The target was UPF0339 protein PM0519 from Pasteurella multocida.

Target sequence: MALGWYELKLAKDGQFMFNLKAANSQVILTSELYRSRSAAENGIASVQKNGLDEKNFEVRVAKNDKPYFVLKAKNHQEIGRSQYYSSSVSAKKGIVSVTKNAASTVIKDLTNEA

Starting antibody Fv, numbered sequentially along each chain: VH: EVQLVQSGAEVKKPGESLKISCKGSGYTFTDYMIGWVRQMPGKGLEWMGDINPRTSKAYYSEKFKVQVTISADKSISTAYLQWSSLKASDTAMYYCARLDRREGYYYDYWGQGTLVTVSS VL: DIVMTQTPLSLSVTPGQPASISCRSSQSLLSDDGRTYLHWYLQKPGQSPQLLIYEASKRFEGVPDRFSGSGSGTDFTLKISRVEAEDVGVYYCMQTLESPFTFGQGTKVEIK

Backbone model:
Amino acid sequence: MALGWYELKLAKDGQFMFNLKAANSQVILTSELYRSRSAAENGIASVQKNGLDEKNFEVRVAKNDKPYFVLKAKNHQEIGRSQYYSSSVSAKKGIVSVTKNAASTVIKDLTNEA
Amino acid sequence: EVQLVQSGAEVKKPGESLKISCKGSGYTFTDYMIGWVRQMPGKGLEWMGDINPRTSKAYYSEKFKVQVTISADKSISTAYLQWSSLKASDTAMYYCARLDRREGYYYDYWGQGTLVTVSS
Amino acid sequence: DIVMTQTPLSLSVTPGQPASISCRSSQSLLSDDGRTYLHWYLQKPGQSPQLLIYEASKRFEGVPDRFSGSGSGTDFTLKISRVEAEDVGVYYCMQTLESPFTFGQGTKVEIK
């Protein structure tokens, strides 16, 4: 049973970020921007633990009526967010996908690929 | 330079409404949260809540969530703390502070404070 | 709620001498992300609080190196290697590991 993986990347402004991908290569969670590599790596560790429990997710609806979700820590820090979905049902399936993939220990370092 | 400038001191009566402001400058306002901290006369610091100006999501201490409303207008880089009905026990100094939501979750720069006095 | 306890509550120091302030939390401040969410602030007389130390041991920009933070888990210390007149005020520890965020009671530092 194949798990997804994390991709550590540089954003345009030189800050660090990561994506969690499912096995089909779809991005299922995108992190905040971090000022350092170590902060982004700590964020991955937080997803690996907090992303296992659906209770740590909040479904939101944007003004354009598209649902998305965020993963939060106990201090309300938003560790990551999803893309927009076409329905709340799809957004909830996305949460389940994160809970199944969050435990992945595979981290691909893409910071040199800009 | 990063600055948070708060609205001026207020003298109010019990039952009146009040909205105080905190204007940020010298940085991208929506990249940081704004928190509100109360200091009663002669007392220590109490966290009231935070707002993420990018999303308008506010987070409250349970003690304060029925007492105040925290909001922001990102178009003018301003956060607000608001009471619908003041009590004498709301007499205090109120600080806003900027919070780095991505790193360590700490307040780095603070406003000058707004003194609110509520007396009959 | 995480209770933050500071000792001493008041401290009188001869100029040029060291000072040490303790902060104890009711539970570990080490997060699942590997960070320690403990910060130190100074409120000088008549002024707003200012950040000194974040994440237990990291000095904020512009803070003199005579200020240092240490500790882990539930026990934390702020040290001033040589107290100066400008260091007078009330020092607070604060946790941001979980909501509600909480401060210690404060430690008033005076020059004698």

All structures and binding outcomes described here were computed, and none was measured.

Design 1 put phenylalanine in place of heavy-chain Arg101 in CDR-H3 and threonine in place of light-chain Glu98 in CDR-L3, and was predicted to weaken binding greatly relative to its parent, the starting antibody. Arg101 had formed a salt bridge with target Glu32 and a backbone hydrogen bond to target Gln77, while Glu98 had lain against target Lys74 and paired with its charge. No reliable pose emerged. Both swaps removed a complementary charge, a plausible cost, but their effects could not be separated. Neither was kept.

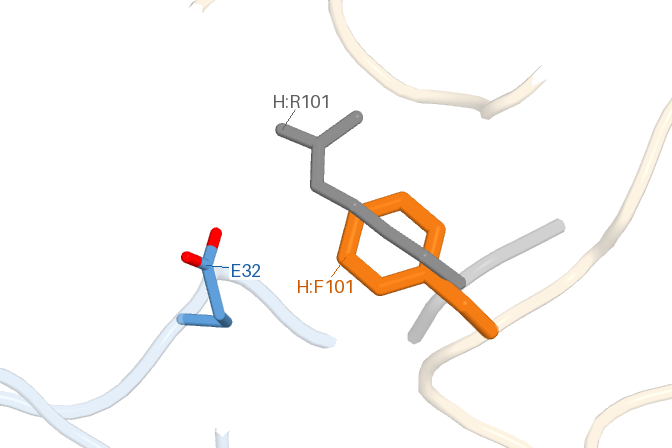
Phenylalanine in place of heavy-chain Arg101, with target Glu32; close-ups show the old side chain in gray, the new one in orange and target residues in blue. Throughout, dashed lines are the polar contacts of just the one model drawn; the discussion ignores those that don't recur across predictions.

Design 2, with glycine in place of light-chain Glu98, came out behind the parent in the prediction. The complex was too uncertain for new contacts to be read. Glycine has no side chain to rest against target Lys74 and also makes a loop more flexible, either of which could have contributed. Glu98 stayed.

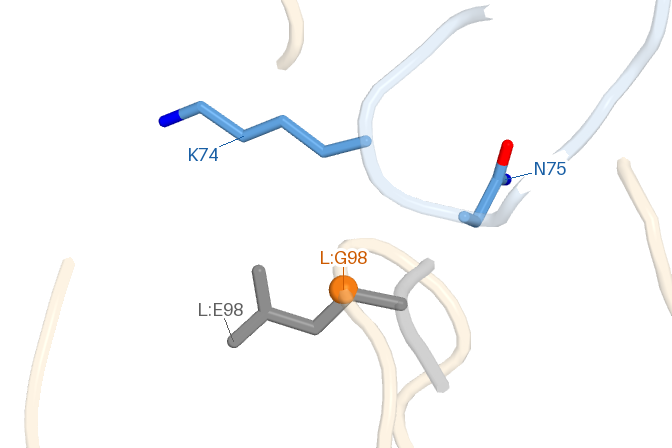
Glycine in place of light-chain Glu98, with target Lys74 and Asn75.

Design 3 combined glutamine in place of heavy-chain Asp100 in CDR-H3 with isoleucine in place of light-chain Asp33 in CDR-L1. The pair was predicted to be deleterious and was dropped. Asp100 had made a salt bridge with target Arg35, which neutral glutamine cannot reproduce, and Asp33 had sat against the polar helix residues Asn42 and Ser46 of the target. With two swaps and no dependable pose, the cause remained open.

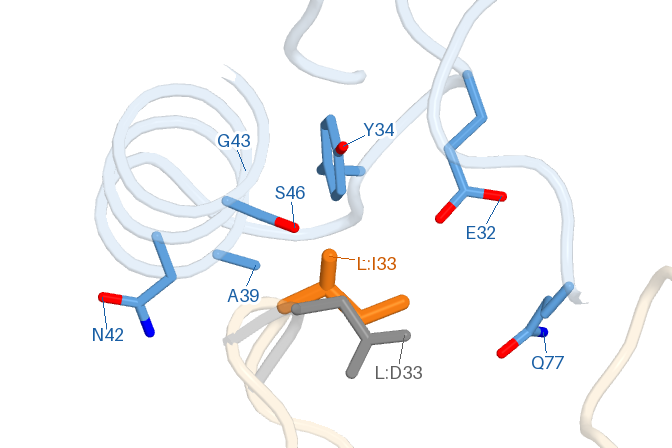
Isoleucine in place of light-chain Asp33, with the old binder overlaid on the new pose and target residues including Tyr34, Asn42 and Ser46.

In design 4, leucine in place of light-chain Ser99 was predicted to impair binding. This CDR-L3 serine had shared a backbone-to-backbone hydrogen bond with target Lys74, and had both touched and hydrogen-bonded to target His76. Leucine lay against target Asn75 and His76 but made neither bond. Heavy-chain Met33 and Asp50 gained contact with His76, while light-chain Asp33 left target Asn42. The bulkier side chain probably disturbed the close approach of the two backbones, and serine was retained.

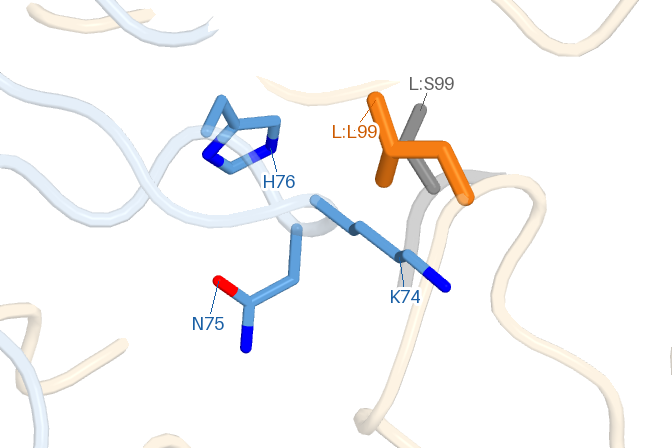
Leucine in place of light-chain Ser99, with target Lys74, Asn75 and His76.

In design 5, valine in place of light-chain Leu97 was predicted to improve binding. Either residue at this CDR-L3 position only grazed target Lys74 and Asn75, so local contacts did not explain the gain. Elsewhere, heavy-chain Arg54 gained a salt bridge with target Glu32, and heavy-chain Glu103 reached target Ala39 and the backbone of Ser36. Hydrogen bonds from light-chain Tyr37 to target Gln77 and from light-chain Ser99 to target His76 were lost. The shorter, beta-branched side chain may have let the antibody settle differently. This design became the parent.

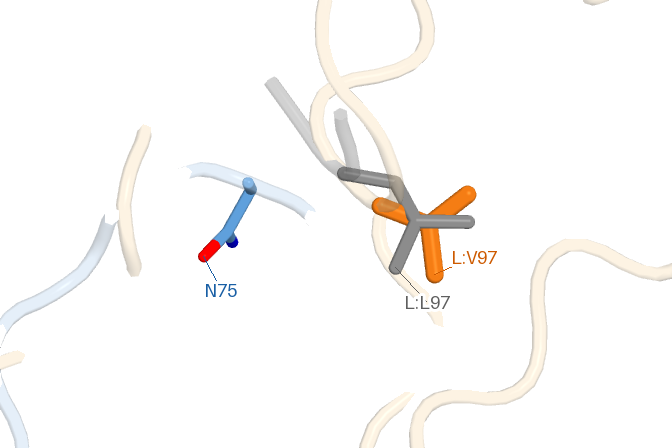
Valine in place of light-chain Leu97, with target Asn75.

Design 6 carried histidine in place of heavy-chain Arg54 in CDR-H2 and was predicted to be neutral. The salt bridge with target Glu32 disappeared, and histidine found no lasting partner. Heavy-chain Glu103 lost its bond to target Ser36, while new hydrogen bonds joined heavy-chain Arg102 to target Gln77 and light-chain Asp32 to target Asn50. The Arg54 bridge appeared dispensable or easily offset. The parent was unchanged.

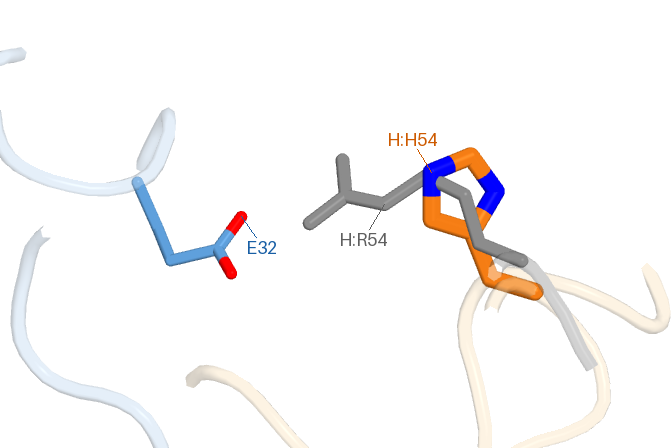
Histidine in place of heavy-chain Arg54, with target Glu32.

Tyrosine in place of light-chain Glu98, design 7, came out level with the parent in the prediction and was not adopted. In this parent the glutamate rested against target Lys74 without a salt bridge, and tyrosine did the same. Light-chain Asp32 picked up a salt bridge with that lysine, while heavy-chain Arg54 lost its own with target Glu32. Taken with the glycine result, this suggested that position 98 needed a side chain able to lie along the lysine more than it needed a charge.

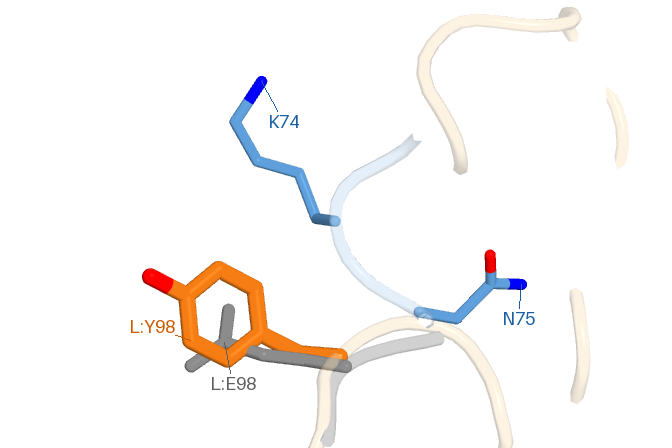
Tyrosine in place of light-chain Glu98, with target Lys74 and Asn75.

Design 8 put asparagine in place of heavy-chain Tyr105 in CDR-H3 and glutamate in place of light-chain Asp32 in CDR-L1, and came out far behind in the prediction. Tyr105 had packed against target Asn75 and Gln77 and hydrogen-bonded to the backbone of both; asparagine kept only the packing with Gln77. Light-chain residue 32 touched target Lys49 before and after. Other losses included the backbone bond between light-chain Ser99 and target Lys74. The contacts pointed toward the tyrosine, though this pair alone could not establish that. Both swaps were discarded.

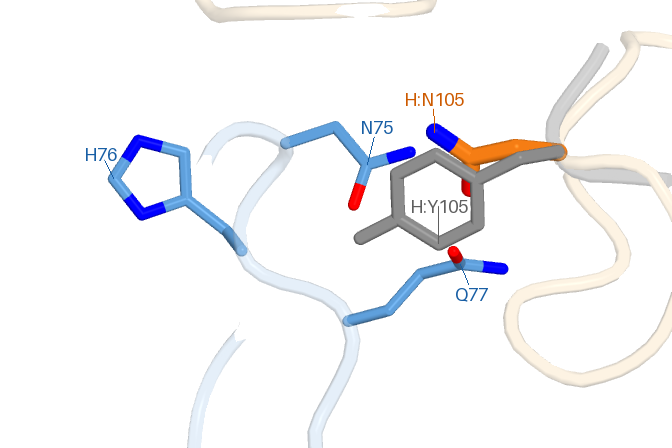
Asparagine in place of heavy-chain Tyr105, with target Asn75, His76 and Gln77.

For design 9, lysine in place of heavy-chain Arg102 in CDR-H3 was predicted to leave binding about the same. Arginine had hydrogen-bonded to target Gln15 while sitting near the like charge of target Arg35. Lysine only brushed these residues and their neighbors, and heavy-chain Arg54 and Glu103 lost some contacts. Giving up a hydrogen bond may have been balanced by easing the repulsion. The swap was not carried forward.

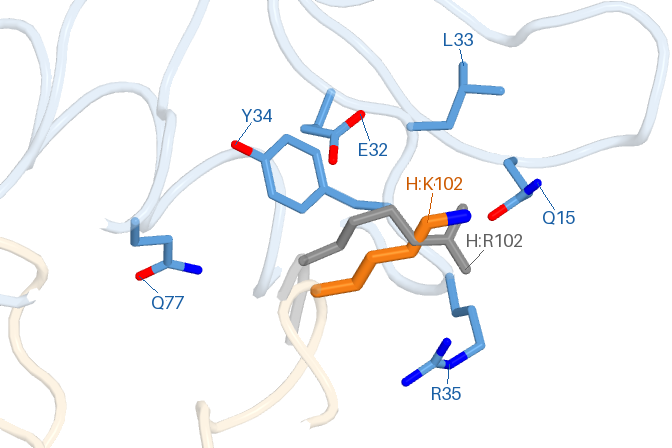
Lysine in place of heavy-chain Arg102, with target residues including Gln15, Leu33, Tyr34 and Arg35.

Design 10 had asparagine in place of heavy-chain Tyr105 as its only swap, and was predicted to impair binding severely. Asparagine held a hydrogen bond to the backbone of target Asn75 but lost the ring's packing and the bond to target Gln77. The salt bridges from heavy-chain Asp100 to target Arg35 and from heavy-chain Lys57 to target Glu58 also went. This swap was therefore sufficient for a loss like that of design 8, probably because a short amide cannot fill the space of an aromatic ring. Tyrosine stayed.

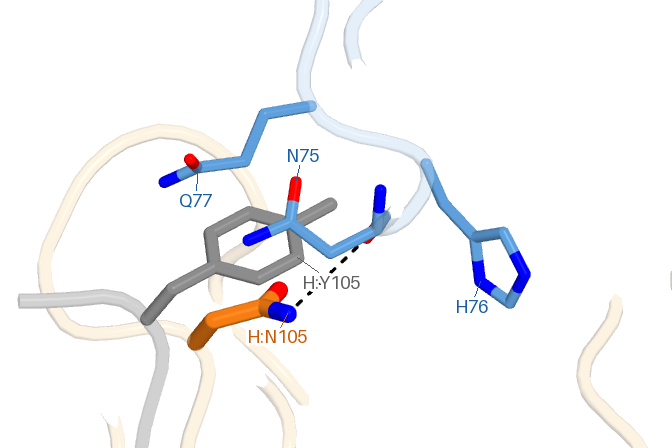
Asparagine in place of heavy-chain Tyr105, beside target Asn75, His76 and Gln77.

Asparagine in place of heavy-chain Arg102 was predicted to be neutral in design 11. The bond to target Gln15 and the charge conflict with target Arg35 gave way to packing against target Glu32 and Tyr34 and a hydrogen bond to the backbone of Leu33. Heavy-chain Glu103 gained a salt bridge with Arg35, while heavy-chain Tyr105 lost its bond to target Gln77. Position 102 seemed to accept different polar side chains by trading contacts, and the parent stood.

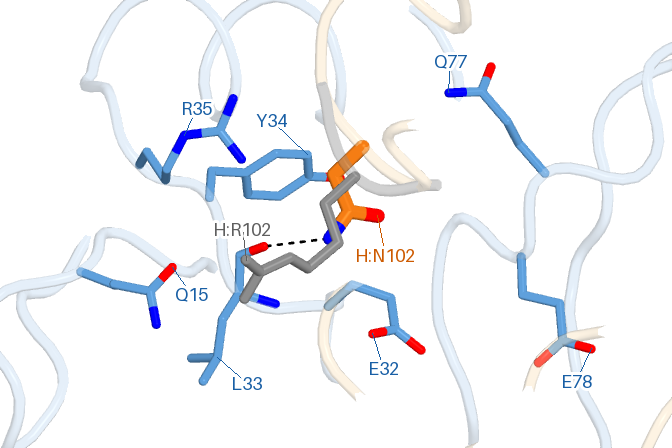
Asparagine in place of heavy-chain Arg102, with target residues including Gln15, Glu32, Leu33, Tyr34 and Arg35.

Design 12 paired aspartate in place of heavy-chain Tyr105 with leucine in place of light-chain Asp33, and was predicted to weaken binding. The new aspartate hydrogen-bonded to target Asn75 but supplied none of the tyrosine's packing. On the target helix, leucine touched Ala45 and Ser46 where Asp33 had touched Asn42 and Ser46. Heavy-chain Arg101 also lost its backbone bond to target Gln77. The missing ring was a likely contributor, although leucine's share was unknown. Neither swap was kept.

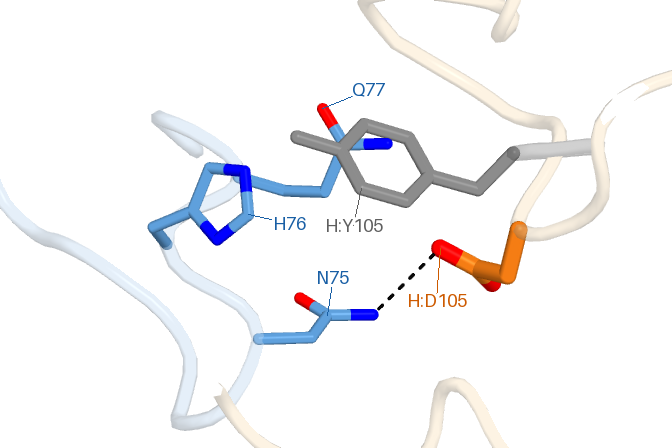
Aspartate in place of heavy-chain Tyr105, with target Asn75, His76 and Gln77.

With lysine in place of heavy-chain Arg54, design 13 came out about even in the prediction. Despite keeping the positive charge, lysine did not preserve the salt bridge with target Glu32 or make any stable contact. Light-chain Tyr37 regained its hydrogen bond to target Gln77, while heavy-chain Glu103 lost contacts with target Arg35 and Ser36. As with histidine, the bridge seemed to matter little, and the parent remained.

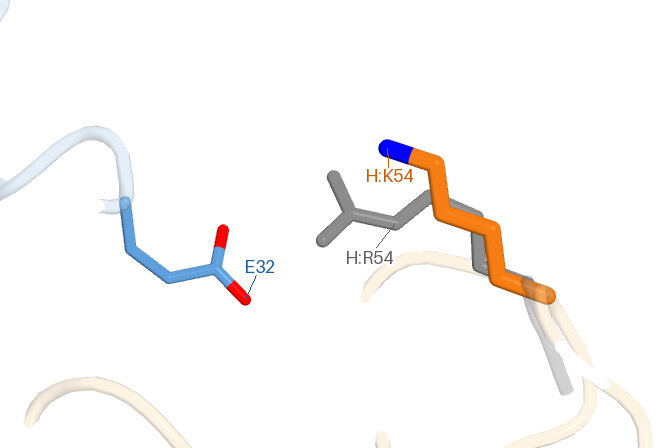
Lysine in place of heavy-chain Arg54, with target Glu32.

Design 14, with histidine in place of heavy-chain Gly104 in CDR-H3, was predicted to strengthen binding slightly. Glycine had made no persistent contact, and histidine only skimmed target Arg35. A residue less flexible than glycine might have steadied the loop, but the contacts gave no clear explanation. This design became the parent, carrying heavy-chain His104 along with light-chain Val97.

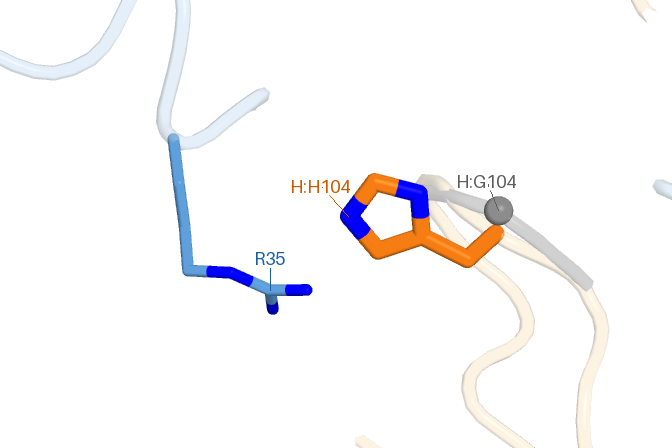
Histidine in place of heavy-chain Gly104, with target Arg35.

Aspartate in place of heavy-chain Tyr105, alone in design 15, was predicted to be strongly deleterious. In the parent, tyrosine still covered target Asn75 and Gln77 and bonded to their backbone; the variant could not be placed on the target with confidence. Aspartate is short like asparagine and adds a charge that is costly to bury, so the result fitted a need for the tyrosine's size and reach. The swap was rejected.

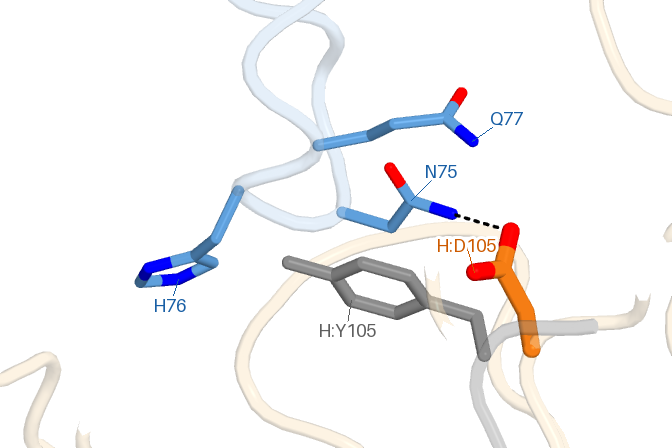
Aspartate in place of heavy-chain Tyr105, beside target Asn75, His76 and Gln77.

Design 16 put tyrosine in place of light-chain Asp33 and came out behind in the prediction. Aspartate had touched only target Asn42 in this parent. Tyrosine spread over target Tyr34, Asn42, Gly43, Ser46, Gln77 and Ile79, with hydrogen bonds to Tyr34 and Asn42. However, heavy-chain Glu103 lost its packing against target Arg35 and its bonds to the backbone of Arg35 and Ser36. The large ring may have won local contact at the expense of how CDR-H3 was seated. Asp33 was retained.

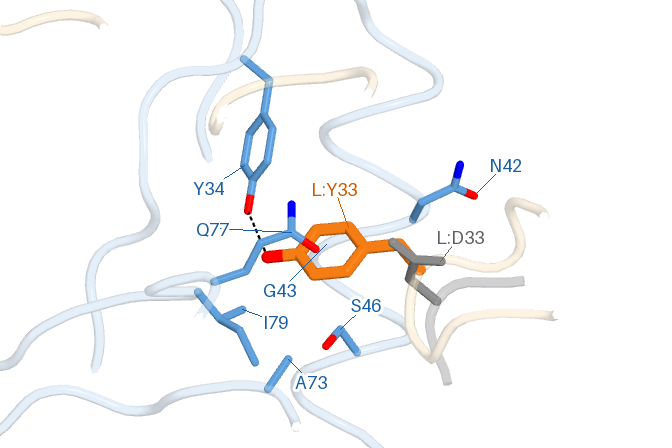
Tyrosine in place of light-chain Asp33, with target residues including Tyr34, Asn42, Ser46, Gln77 and Ile79.

Design 17 combined lysine in place of heavy-chain Arg54 with valine in place of heavy-chain Thr55, both in CDR-H2, and was predicted to be slightly beneficial. Arg54 had been only in marginal contact with target Glu32 in this parent, and lysine had no regular partner. Threonine had grazed target Arg60, while valine also lightly touched target Tyr68 and Glu78. Exchanging a hydroxyl for a methyl group may have suited the nearby aromatic ring. Lysine alone had been predicted neutral, but in an earlier parent, so credit to valine remained tentative. Both swaps passed into the new parent.

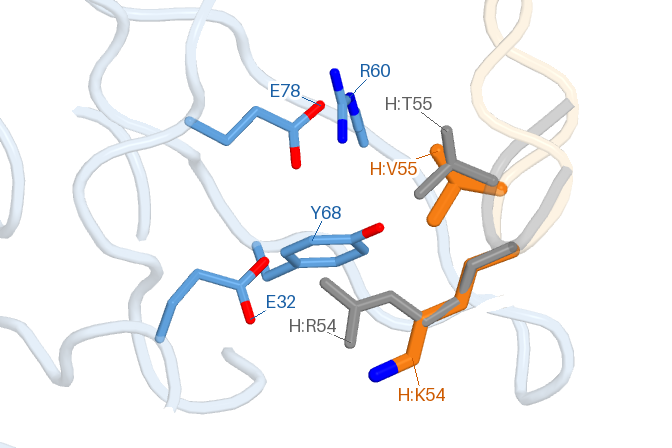
Valine in place of heavy-chain Thr55 and lysine in place of heavy-chain Arg54, with target Glu32, Arg60, Tyr68 and Glu78.

Design 18 carried lysine in place of heavy-chain Arg102 and aspartate in place of heavy-chain Tyr105, and was predicted to weaken binding greatly. Lysine kept the arginine's packing against target Glu32 and added a salt bridge, but heavy-chain Arg101 lost its own bridge to that glutamate. Aspartate scarcely reached target Asn75 and Gln77, which tyrosine had both covered and bonded. The earlier single swaps suggested that losing tyrosine was the main cost. The pair was dropped.

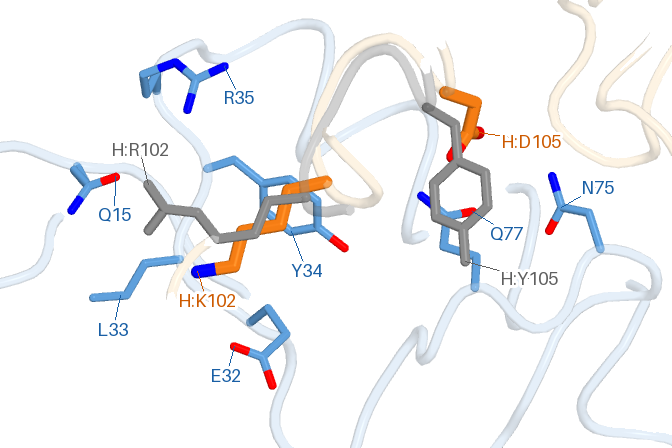
Lysine in place of heavy-chain Arg102 and aspartate in place of heavy-chain Tyr105, with target residues including Glu32, Arg35, Asn75 and Gln77.

Design 17 ranked best in the series, carrying light-chain Val97 and heavy-chain Lys54, Val55 and His104. It came out far ahead of the starting antibody in the prediction, and its interface was modelled with moderate confidence.

Its sequence: VH: EVQLVQSGAEVKKPGESLKISCKGSGYTFTDYMIGWVRQMPGKGLEWMGDINPKVSKAYYSEKFKVQVTISADKSISTAYLQWSSLKASDTAMYYCARLDRREHYYYDYWGQGTLVTVSS VL: DIVMTQTPLSLSVTPGQPASISCRSSQSLLSDDGRTYLHWYLQKPGQSPQLLIYEASKRFEGVPDRFSGSGSGTDFTLKISRVEAEDVGVYYCMQTVESPFTFGQGTKVEIK

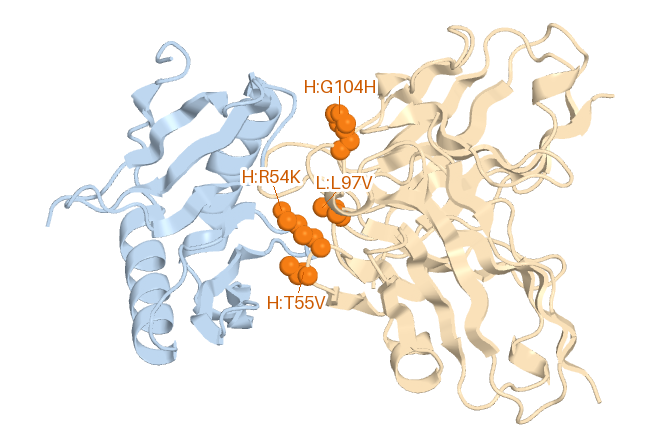
The whole final complex, with the target in pale blue, the antibody in pale orange and side chains that differ from the start as orange spheres.

Against this target, the predictions favored above all a close fit to the target loop from Lys74 to Gln77. Heavy-chain position 105 did best with tyrosine, which combined packing with hydrogen bonds to the target backbone; every design with asparagine or aspartate there fell behind. On the light chain, small polar Ser99 was preferred to leucine, and position 98 accepted glutamate or tyrosine against target Lys74 but fared worse with glycine. Light-chain Thr96 and Phe101 and heavy-chain Tyr59 also met this loop, but were not varied.

The favored designs also matched the target's charges, with heavy-chain Asp100 and Glu103 at target Arg35, heavy-chain Arg101 at target Glu32 and heavy-chain Lys57 at target Glu58, although no single swap tested these pairs. Heavy-chain positions 54 and 102 tolerated the polar alternatives tried. At light-chain position 33, aspartate was preferred to a bulky tyrosine despite making less contact. The predicted gains came from residues that hardly touched the target, so the predictions favored modest swaps at the rim while keeping the central tyrosine, the charge pairs and the close backbone contacts intact.